# Nanobody swaps against a bacterial TfoX C-terminal domain-containing protein

Target: MRDKSAHLGSCIEKETAMLNIGPTSRTWLAEVGIATVEDLRRAGVVTVWRMVKERQPKATLNLLWGLEGAATGRDWRAIDTARKAELKQAALRM

Starting nanobody (both chains numbered sequentially): QVQLVESGGGVVQAGGSLRLSCAASGSTGIIVQWAWYRQAPGNVRRLVAAIWTTVPLENYEDSVRGRFTISRDNAENTVSLQMNSLKPEDTAIYYCNVMLYNPSLGKFRFSWGQGTQVTVSS

Predicted starting complex, target first:
Amino acid sequence: MRDKSAHLGSCIEKETAMLNIGPTSRTWLAEVGIATVEDLRRAGVVTVWRMVKERQPKATLNLLWGLEGAATGRDWRAIDTARKAELKQAALRM
Amino acid sequence: QVQLVESGGGVVQAGGSLRLSCAASGSTGIIVQWAWYRQAPGNVRRLVAAIWTTVPLENYEDSVRGRFTISRDNAENTVSLQMNSLKPEDTAIYYCNVMLYNPSLGKFRFSWGQGTQVTVSS
């Protein structure tokens, strides 16, 4: 059995899609056309972070960790140091 | 630099349709996203629809989903917004927006058009 009998489609998915993303950051994501985890996965975490950073200079690398966690279904604290270094290099190098 | 020119705004009755168009010229970067924003009097400018050039992704503000369709034409360097079933609350100045990537500088930038008025009468 792979189907979850208690799930509520897009409303529940919308809530879980933005794990560890606060209201301010959700507004910033919406302003660049990202509303769901699926949007984020398709567009790419680094690209989305850079789009947000261009509009919102206050955005920090903490948001990048949050976006990676949301895209992979993990708490941002579960992202190891090597992965954070890779993301940071891609985000700042590009 | 890039210049954006919107067209297609005007006055229509509720239930009617309009098609907005935006043409880009003079670019020194790669357009990675086209978007339409709108600003009603007394309100902040808000995203209406966005379409990405790098992936098959379109997104819409909830209030326009199913009524508006964003599309792009890379050959003509344009984006369009087909607006159907228009309502008085759709009345706003509509702005074309692009996000550009400059590979020489490694930077993303947003650029804006001057806006086109859409007025929906009841």

All structures and binding outcomes here were computed, and none was measured experimentally.

## Val55Trp and Phe108Glu

In the nanobody, Val55 of CDR2 lay against target Arg42, and Phe108 of CDR3 against target Thr47 and Arg50. Swapping both made binding far less likely, by the model. No reliable complex emerged, so the added bulk and the added charge could not be judged separately.

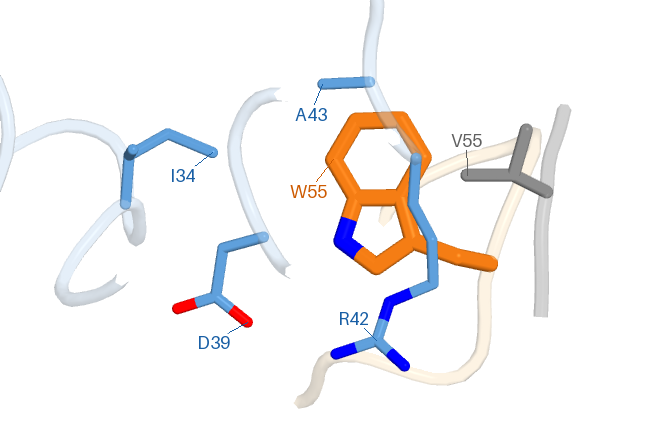
Val55Trp near target Asp39, Arg42 and Ala43, with the old side chain gray, the new one orange and target residues blue. Throughout, dashed lines are the polar contacts of just the one model drawn; some don't hold up in repeat predictions, and the text doesn't count them.

## Leu57Phe, Tyr101Asn and Gly106His

Leu57 of CDR2 touched target Asp39. In CDR3, Tyr101 met target Met94, and the Gly106 backbone hydrogen-bonded to target Arg50. The swaps were predicted to be very damaging, and the mutant had no dependable pose. Glycine permits backbone angles that histidine disfavors, which may have contributed.

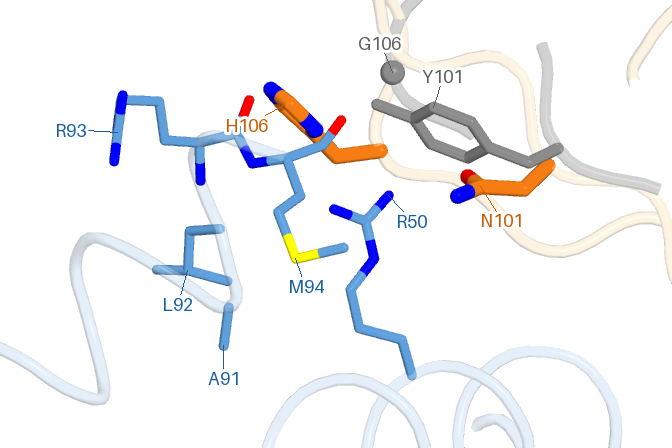
Gly106His and Tyr101Asn, overlaid on the parent pose, near target Arg50 and Met94.

## Phe110Tyr

Phe110 of CDR3 rested on target Glu54 and Arg55. Adding a hydroxyl left the nanobody much less likely to bind, by the model. Its placement became uncertain, possibly because the polar tip found no partner.

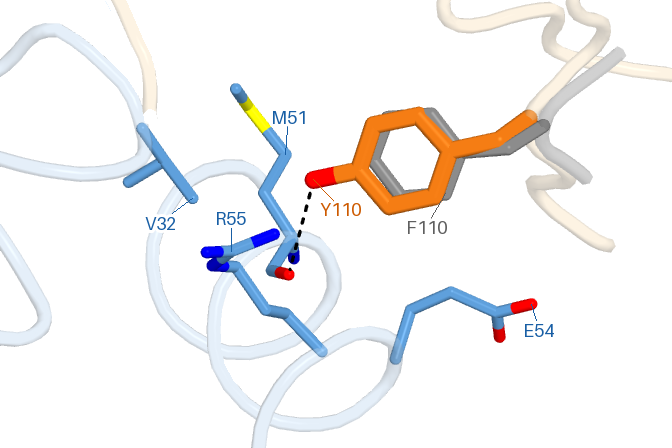
Phe110Tyr beside target Met51, Glu54 and Arg55.

## Phe108Asp

This swap put a short acid in place of the ring lying on target Thr47 and Arg50. It was predicted to be severely damaging, with no convincing complex. In this background, the ring's packing apparently mattered more than any attraction to the arginine.

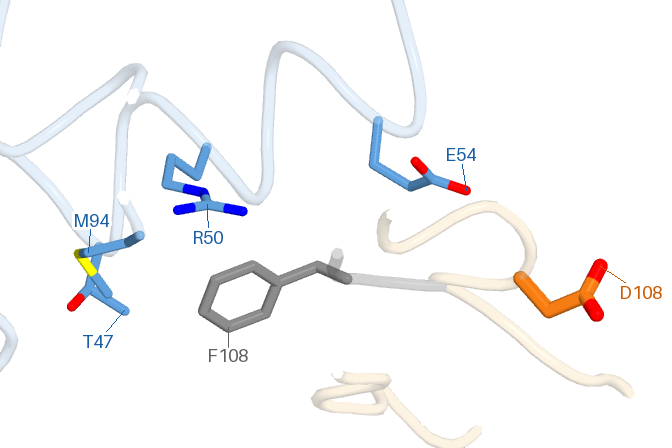
Phe108Asp, overlaid on the parent pose, near target Thr47 and Arg50.

## Leu57Trp, Arg109Leu and Phe110Ser

Leu57 contacted target Asp39, Arg109 of CDR3 grazed target Glu54, and Phe110 covered target Glu54 and Arg55. By the model, this mutant was far less likely to bind. No pose was trustworthy, and losing the ring at 110 was one plausible cause.

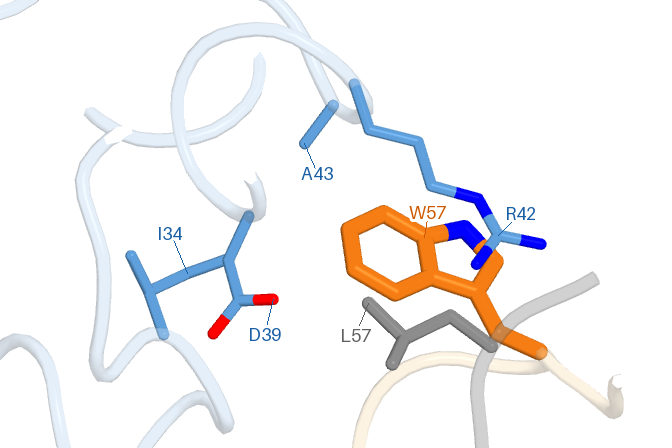
Leu57Trp near target Asp39 and Arg42.

## Val55Tyr, Asn59Asp and Phe108Met

Val55 and Phe108 leaned on target Arg42 and on Thr47 and Arg50, respectively. Asn59 of CDR2 hydrogen-bonded to target Asp39 and the Gly33 backbone. The combination was predicted to be highly damaging and gave no settled pose. Aspartate lacks asparagine's side-chain donor and might have repelled target Asp39.

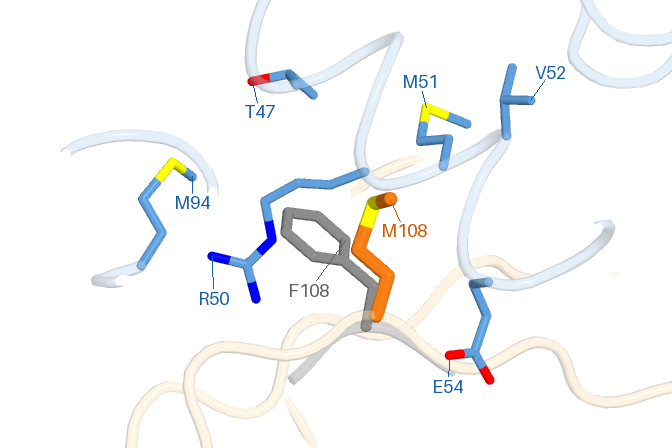
Phe108Met, overlaid on the parent pose, near target Thr47, Arg50 and Met51.

## Tyr101Asn

Here only Tyr101, which sat against target Met94, was replaced. The swap was predicted to be advantageous, and the mutant became the parent sequence. Asn101 merely brushed target Arg50, so the contacts did not explain the gain.

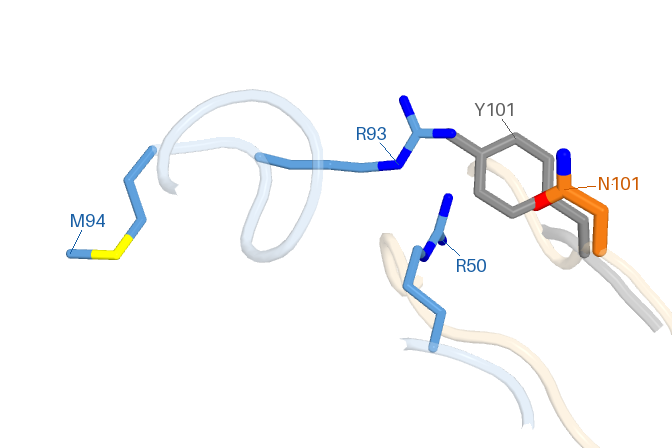
Tyr101Asn near target Arg50, Arg93 and Met94.

## Phe110Tyr with Asn101 present

Phe110, still on target Glu54 and Arg55, received a hydroxyl in the new parent sequence. Binding was again far less likely, by the model, and no credible pose appeared. The repeat suggested that the hydroxyl suited this site poorly.

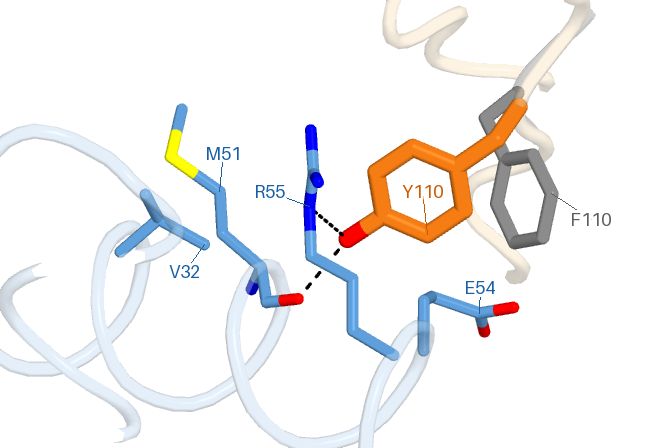
Phe110Tyr near target Val32, Glu54 and Arg55.

## Trp52Tyr, Asn59Leu and Arg109His

Trp52 of CDR2 covered target Gly33, Ile34, Ala43 and Met51. Asn59 bonded to target Gly33 and Asp39, while Arg109 skimmed target Glu54. These swaps were predicted to be strongly damaging, leaving the complex unresolved. The smaller ring may have covered less nonpolar surface, and leucine could not supply Asn59's hydrogen bonds.

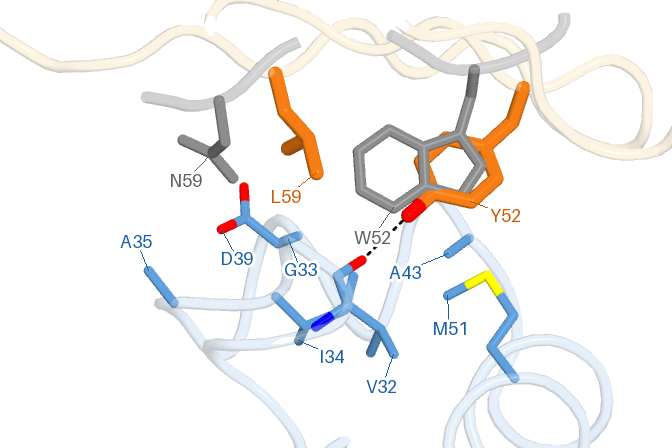
Trp52Tyr and Asn59Leu near target Gly33, Ile34, Asp39 and Met51.

## Glu58Asn, Phe108His and Arg109His

Glu58 of CDR2 had no lasting target contact. Phe108 lay across target Thr47, Arg50 and Met51, and Arg109 just reached target Glu54. The mutant was much less likely to bind, by the model, and could not be placed reliably. A more polar ring at 108 may have weakened the packing.

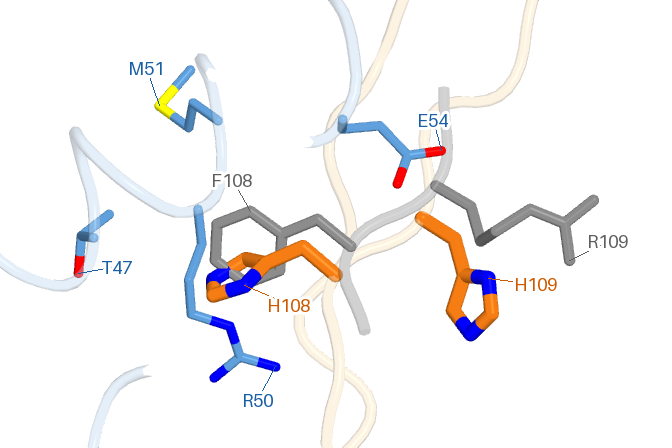
Phe108His and Arg109His near target Thr47, Arg50 and Glu54.

## Glu58Thr and Phe110Trp

Glu58 made no consistent contact, whereas Phe110 pressed on target Glu54 and Arg55. The pair was predicted to be very damaging. Without a dependable pose, it was unclear whether the larger ring or the lost charge was responsible.

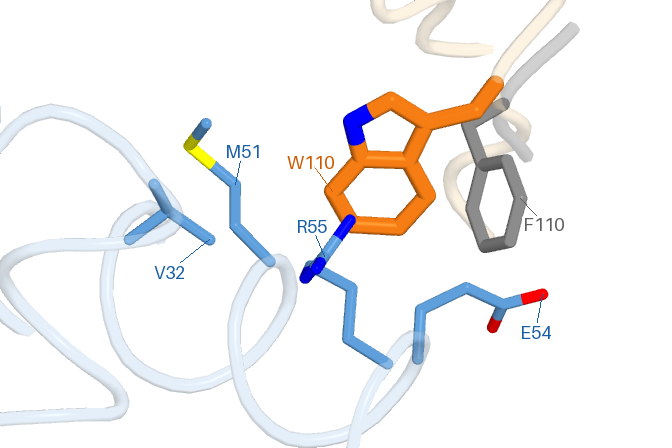
Phe110Trp beside target Met51, Glu54 and Arg55.

## Met99Phe and Phe108Asp

Met99 of CDR3 touched target Met51 and Arg55, and Phe108 touched target Thr47, Arg50 and Met51. The model rated this mutant far more likely to bind, and it became the parent sequence, retaining Asn101.

Phe99 lay on target Arg50 and Met51, while Asp108 made no stable contact. The nanobody's Arg109 now packed on target Glu54 and Arg50, despite sharing the latter's charge. Phe99 may have taken over from the ring lost at 108, which would explain why aspartate had fared poorly alone, though neither swap was isolated in this background.

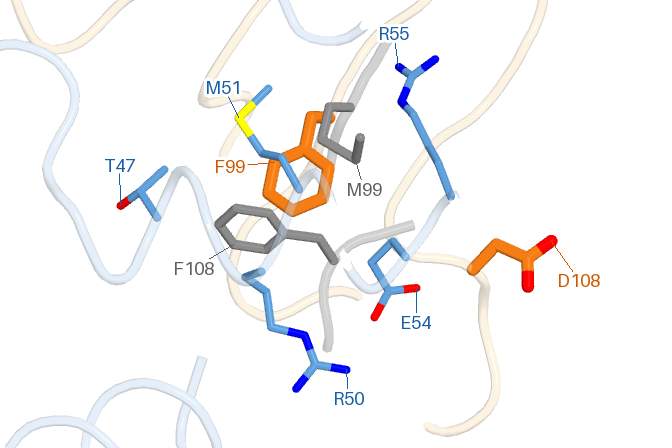
Met99Phe and Phe108Asp near target Thr47, Arg50 and Met51.

## Val55Trp and Pro56Ala

Val55 rested on target Arg42, which its CDR2 neighbor Pro56 only grazed. Replacing both was predicted to be severely damaging. Trp55 reached target Arg42 and Ala43, but Ala56 made no lasting contact, and framework Tyr37 lost a hydrogen bond to target Arg55. Extra bulk or a looser loop may have unsettled the wider interface.

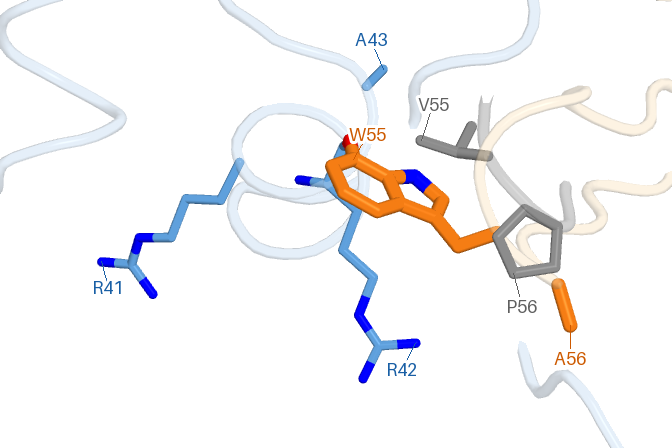
Val55Trp and Pro56Ala near target Arg41, Arg42 and Ala43.

## Asn101Tyr

Asn101, by now against target Met94, was returned to tyrosine. The swap was predicted to be tolerated, with little change, and was not kept. Tyr101 had no steady partner, and nanobody Arg109 lost its packing on target Arg50, its salt bridge to target Glu54 and its hydrogen bond to the target's Met94 backbone. Those contacts therefore seemed dispensable.

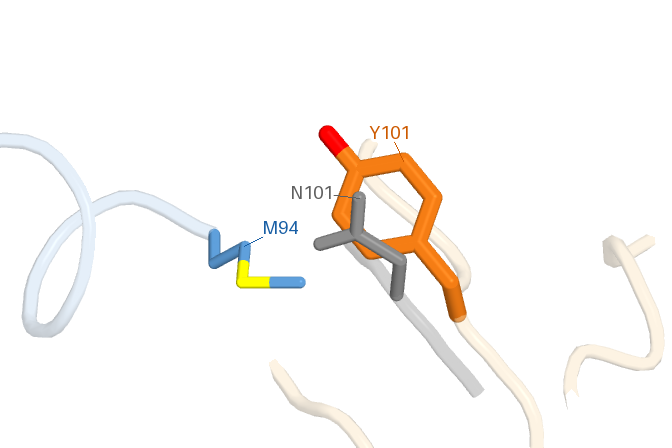
Asn101Tyr near target Met94.

## Trp52Gln and Phe99Tyr

Trp52 covered target Gly33, Ile34 and Ala43, and Phe99 covered target Arg50 and Met51. Binding became far less likely, by the model, with no convincing pose. Both swaps added polarity, probably a poor match for these largely nonpolar contacts.

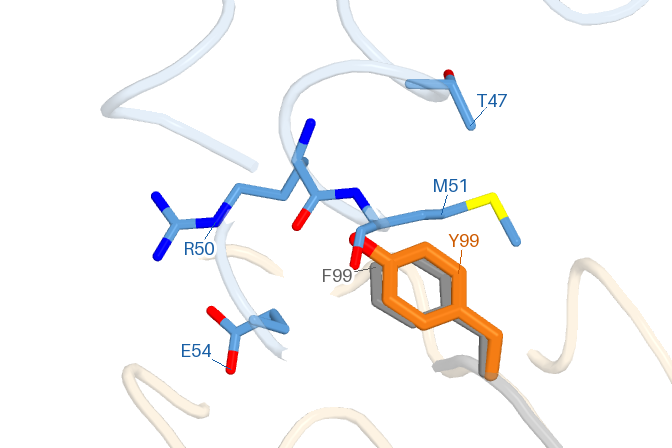
Phe99Tyr, overlaid on the parent pose, near target Arg50 and Met51.

## Trp52His, Val55Trp and Arg109Asn

Trp52 sat on target Gly33, Ile34 and Ala43, Val55 on target Arg42, and Arg109 against target Arg50, Glu54 and Met94. The swaps were predicted to be highly damaging. The nanobody docked differently, with His52 on target Thr47, Trp55 on target Thr47 and Arg50, and Asn109 bonded to the target's Gly33 backbone. Altering CDR2 may have removed an anchor for the original pose.

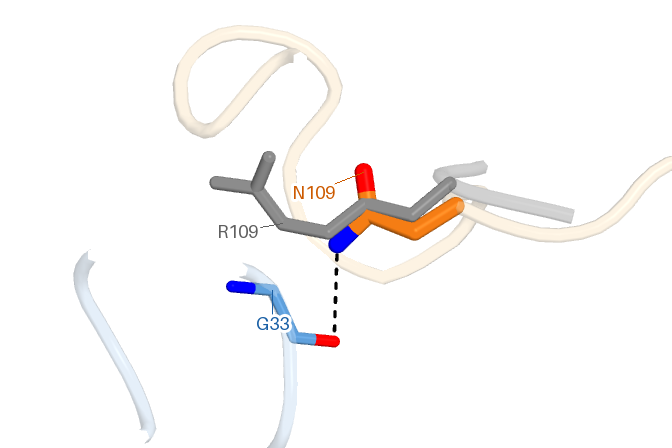
Arg109Asn near target Gly33, with the parent overlaid on the mutant's pose.

## Asn101Tyr, Arg109Tyr and Phe110Trp

Asn101 touched target Met94 and Phe110 touched target Glu54. Arg109 formed a salt bridge with that glutamate, bonded to the target's Met94 backbone and lay near the like-charged target Arg50. Together the swaps were predicted to be advantageous, and all entered the parent sequence.

The pose shifted. Trp110 spread over target Val32, Met51, Glu54 and Arg55 and hydrogen-bonded to the Met51 backbone. Tyr101 met target Arg93, Tyr109 had no regular contact, and Asp108 gained salt bridges to target Arg50 and Arg93. Removing Arg109 may have eased repulsion and let CDR3 resettle. Since Trp110 had appeared in a much poorer mutant earlier, its fit probably depended on its neighbors.

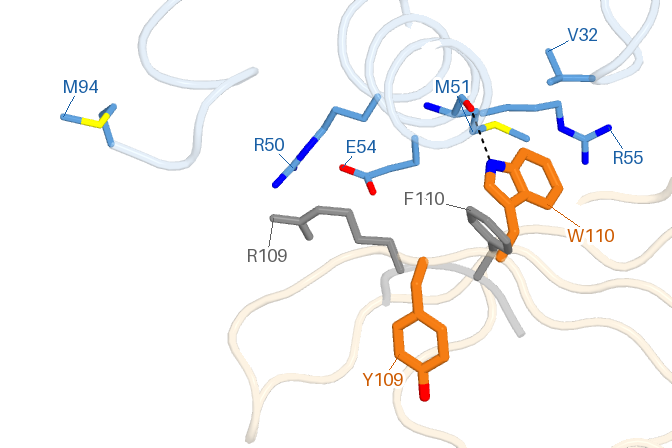
Phe110Trp and Arg109Tyr near target Val32, Arg50, Met51 and Glu54.

## Leu57Tyr

Leu57 lay against target Asp39 and Arg42. With tyrosine there, the nanobody was less likely to bind, by the model. Tyr57 touched the same residues, so the contacts gave no clear reason, although the ring may have fitted less comfortably.

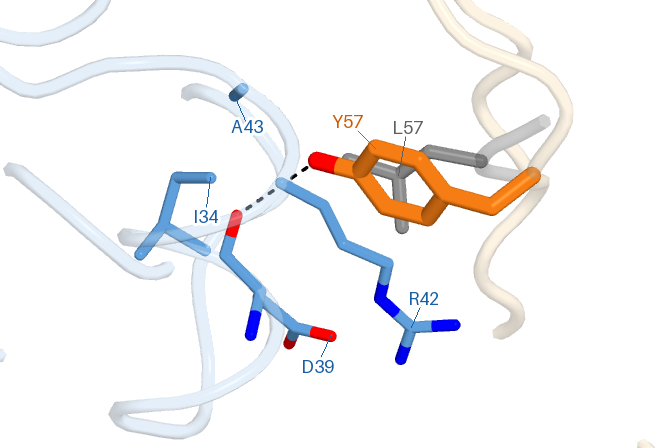
Leu57Tyr beside target Asp39 and Arg42.

## Ala50Glu and Asn59Leu

Ala50 of CDR2 had no persistent contact, while Asn59 bonded to target Asp39 and the Gly33 backbone. The pair was predicted to be very damaging and yielded no reliable complex. Leucine could not make those bonds, and glutamate may have brought an unwelcome charge near target Asp39.

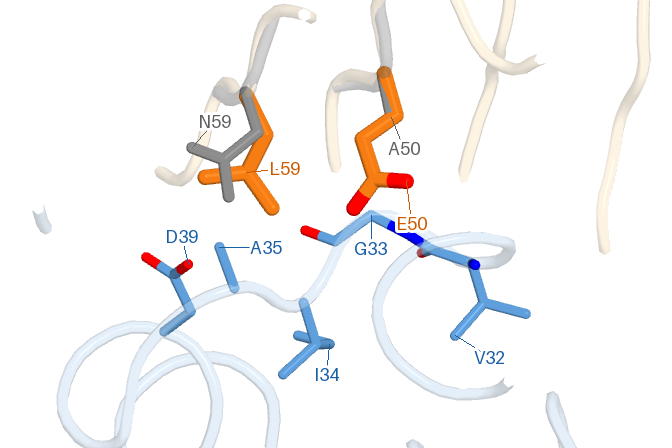
Asn59Leu and Ala50Glu, overlaid on the parent pose, near target Gly33 and Asp39.

## Resulting sequence

The best design carried Met99Phe, Phe108Asp, Arg109Tyr and Phe110Trp, with Tyr101 restored. By the model, it was far more likely to bind than the starting nanobody, and its interface was predicted with confidence.

Sequence: QVQLVESGGGVVQAGGSLRLSCAASGSTGIIVQWAWYRQAPGNVRRLVAAIWTTVPLENYEDSVRGRFTISRDNAENTVSLQMNSLKPEDTAIYYCNVFLYNPSLGKDYWSWGQGTQVTVSS

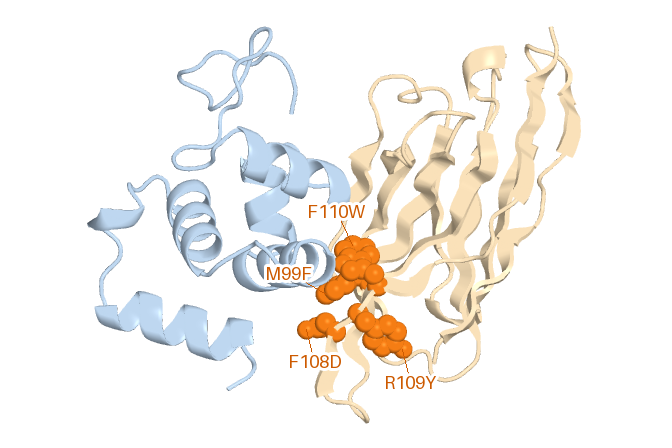
The final complex, with the target pale blue, the nanobody pale orange and side chains differing from the start as orange spheres.

## What the predictions favored

The predictions favored large aromatics around target Met51: nanobody Trp52 toward target Ile34 and Ala43, Phe99 toward target Arg50, and Trp110 toward target Val32, Glu54 and Arg55. Asp108 complemented target Arg50 and Arg93, but only after other CDR3 changes.

Polar side chains completed the modelled interface. Nanobody Gln33, Tyr37 and Asn59 bonded to the target backbone at Val32, Glu31 and Gly33, respectively. Asn59 also engaged target Asp39, and Tyr37 and Asn97 engaged target Arg55. Aliphatic Val55 and Leu57 suited the area around target Arg42.

Single swaps argued against tyrosine at 57 or 110, and against aspartate at 108 in the starting loop. Replacing Trp52 or Asn59, or enlarging Val55, also looked worth avoiding, though these were only tested alongside other swaps.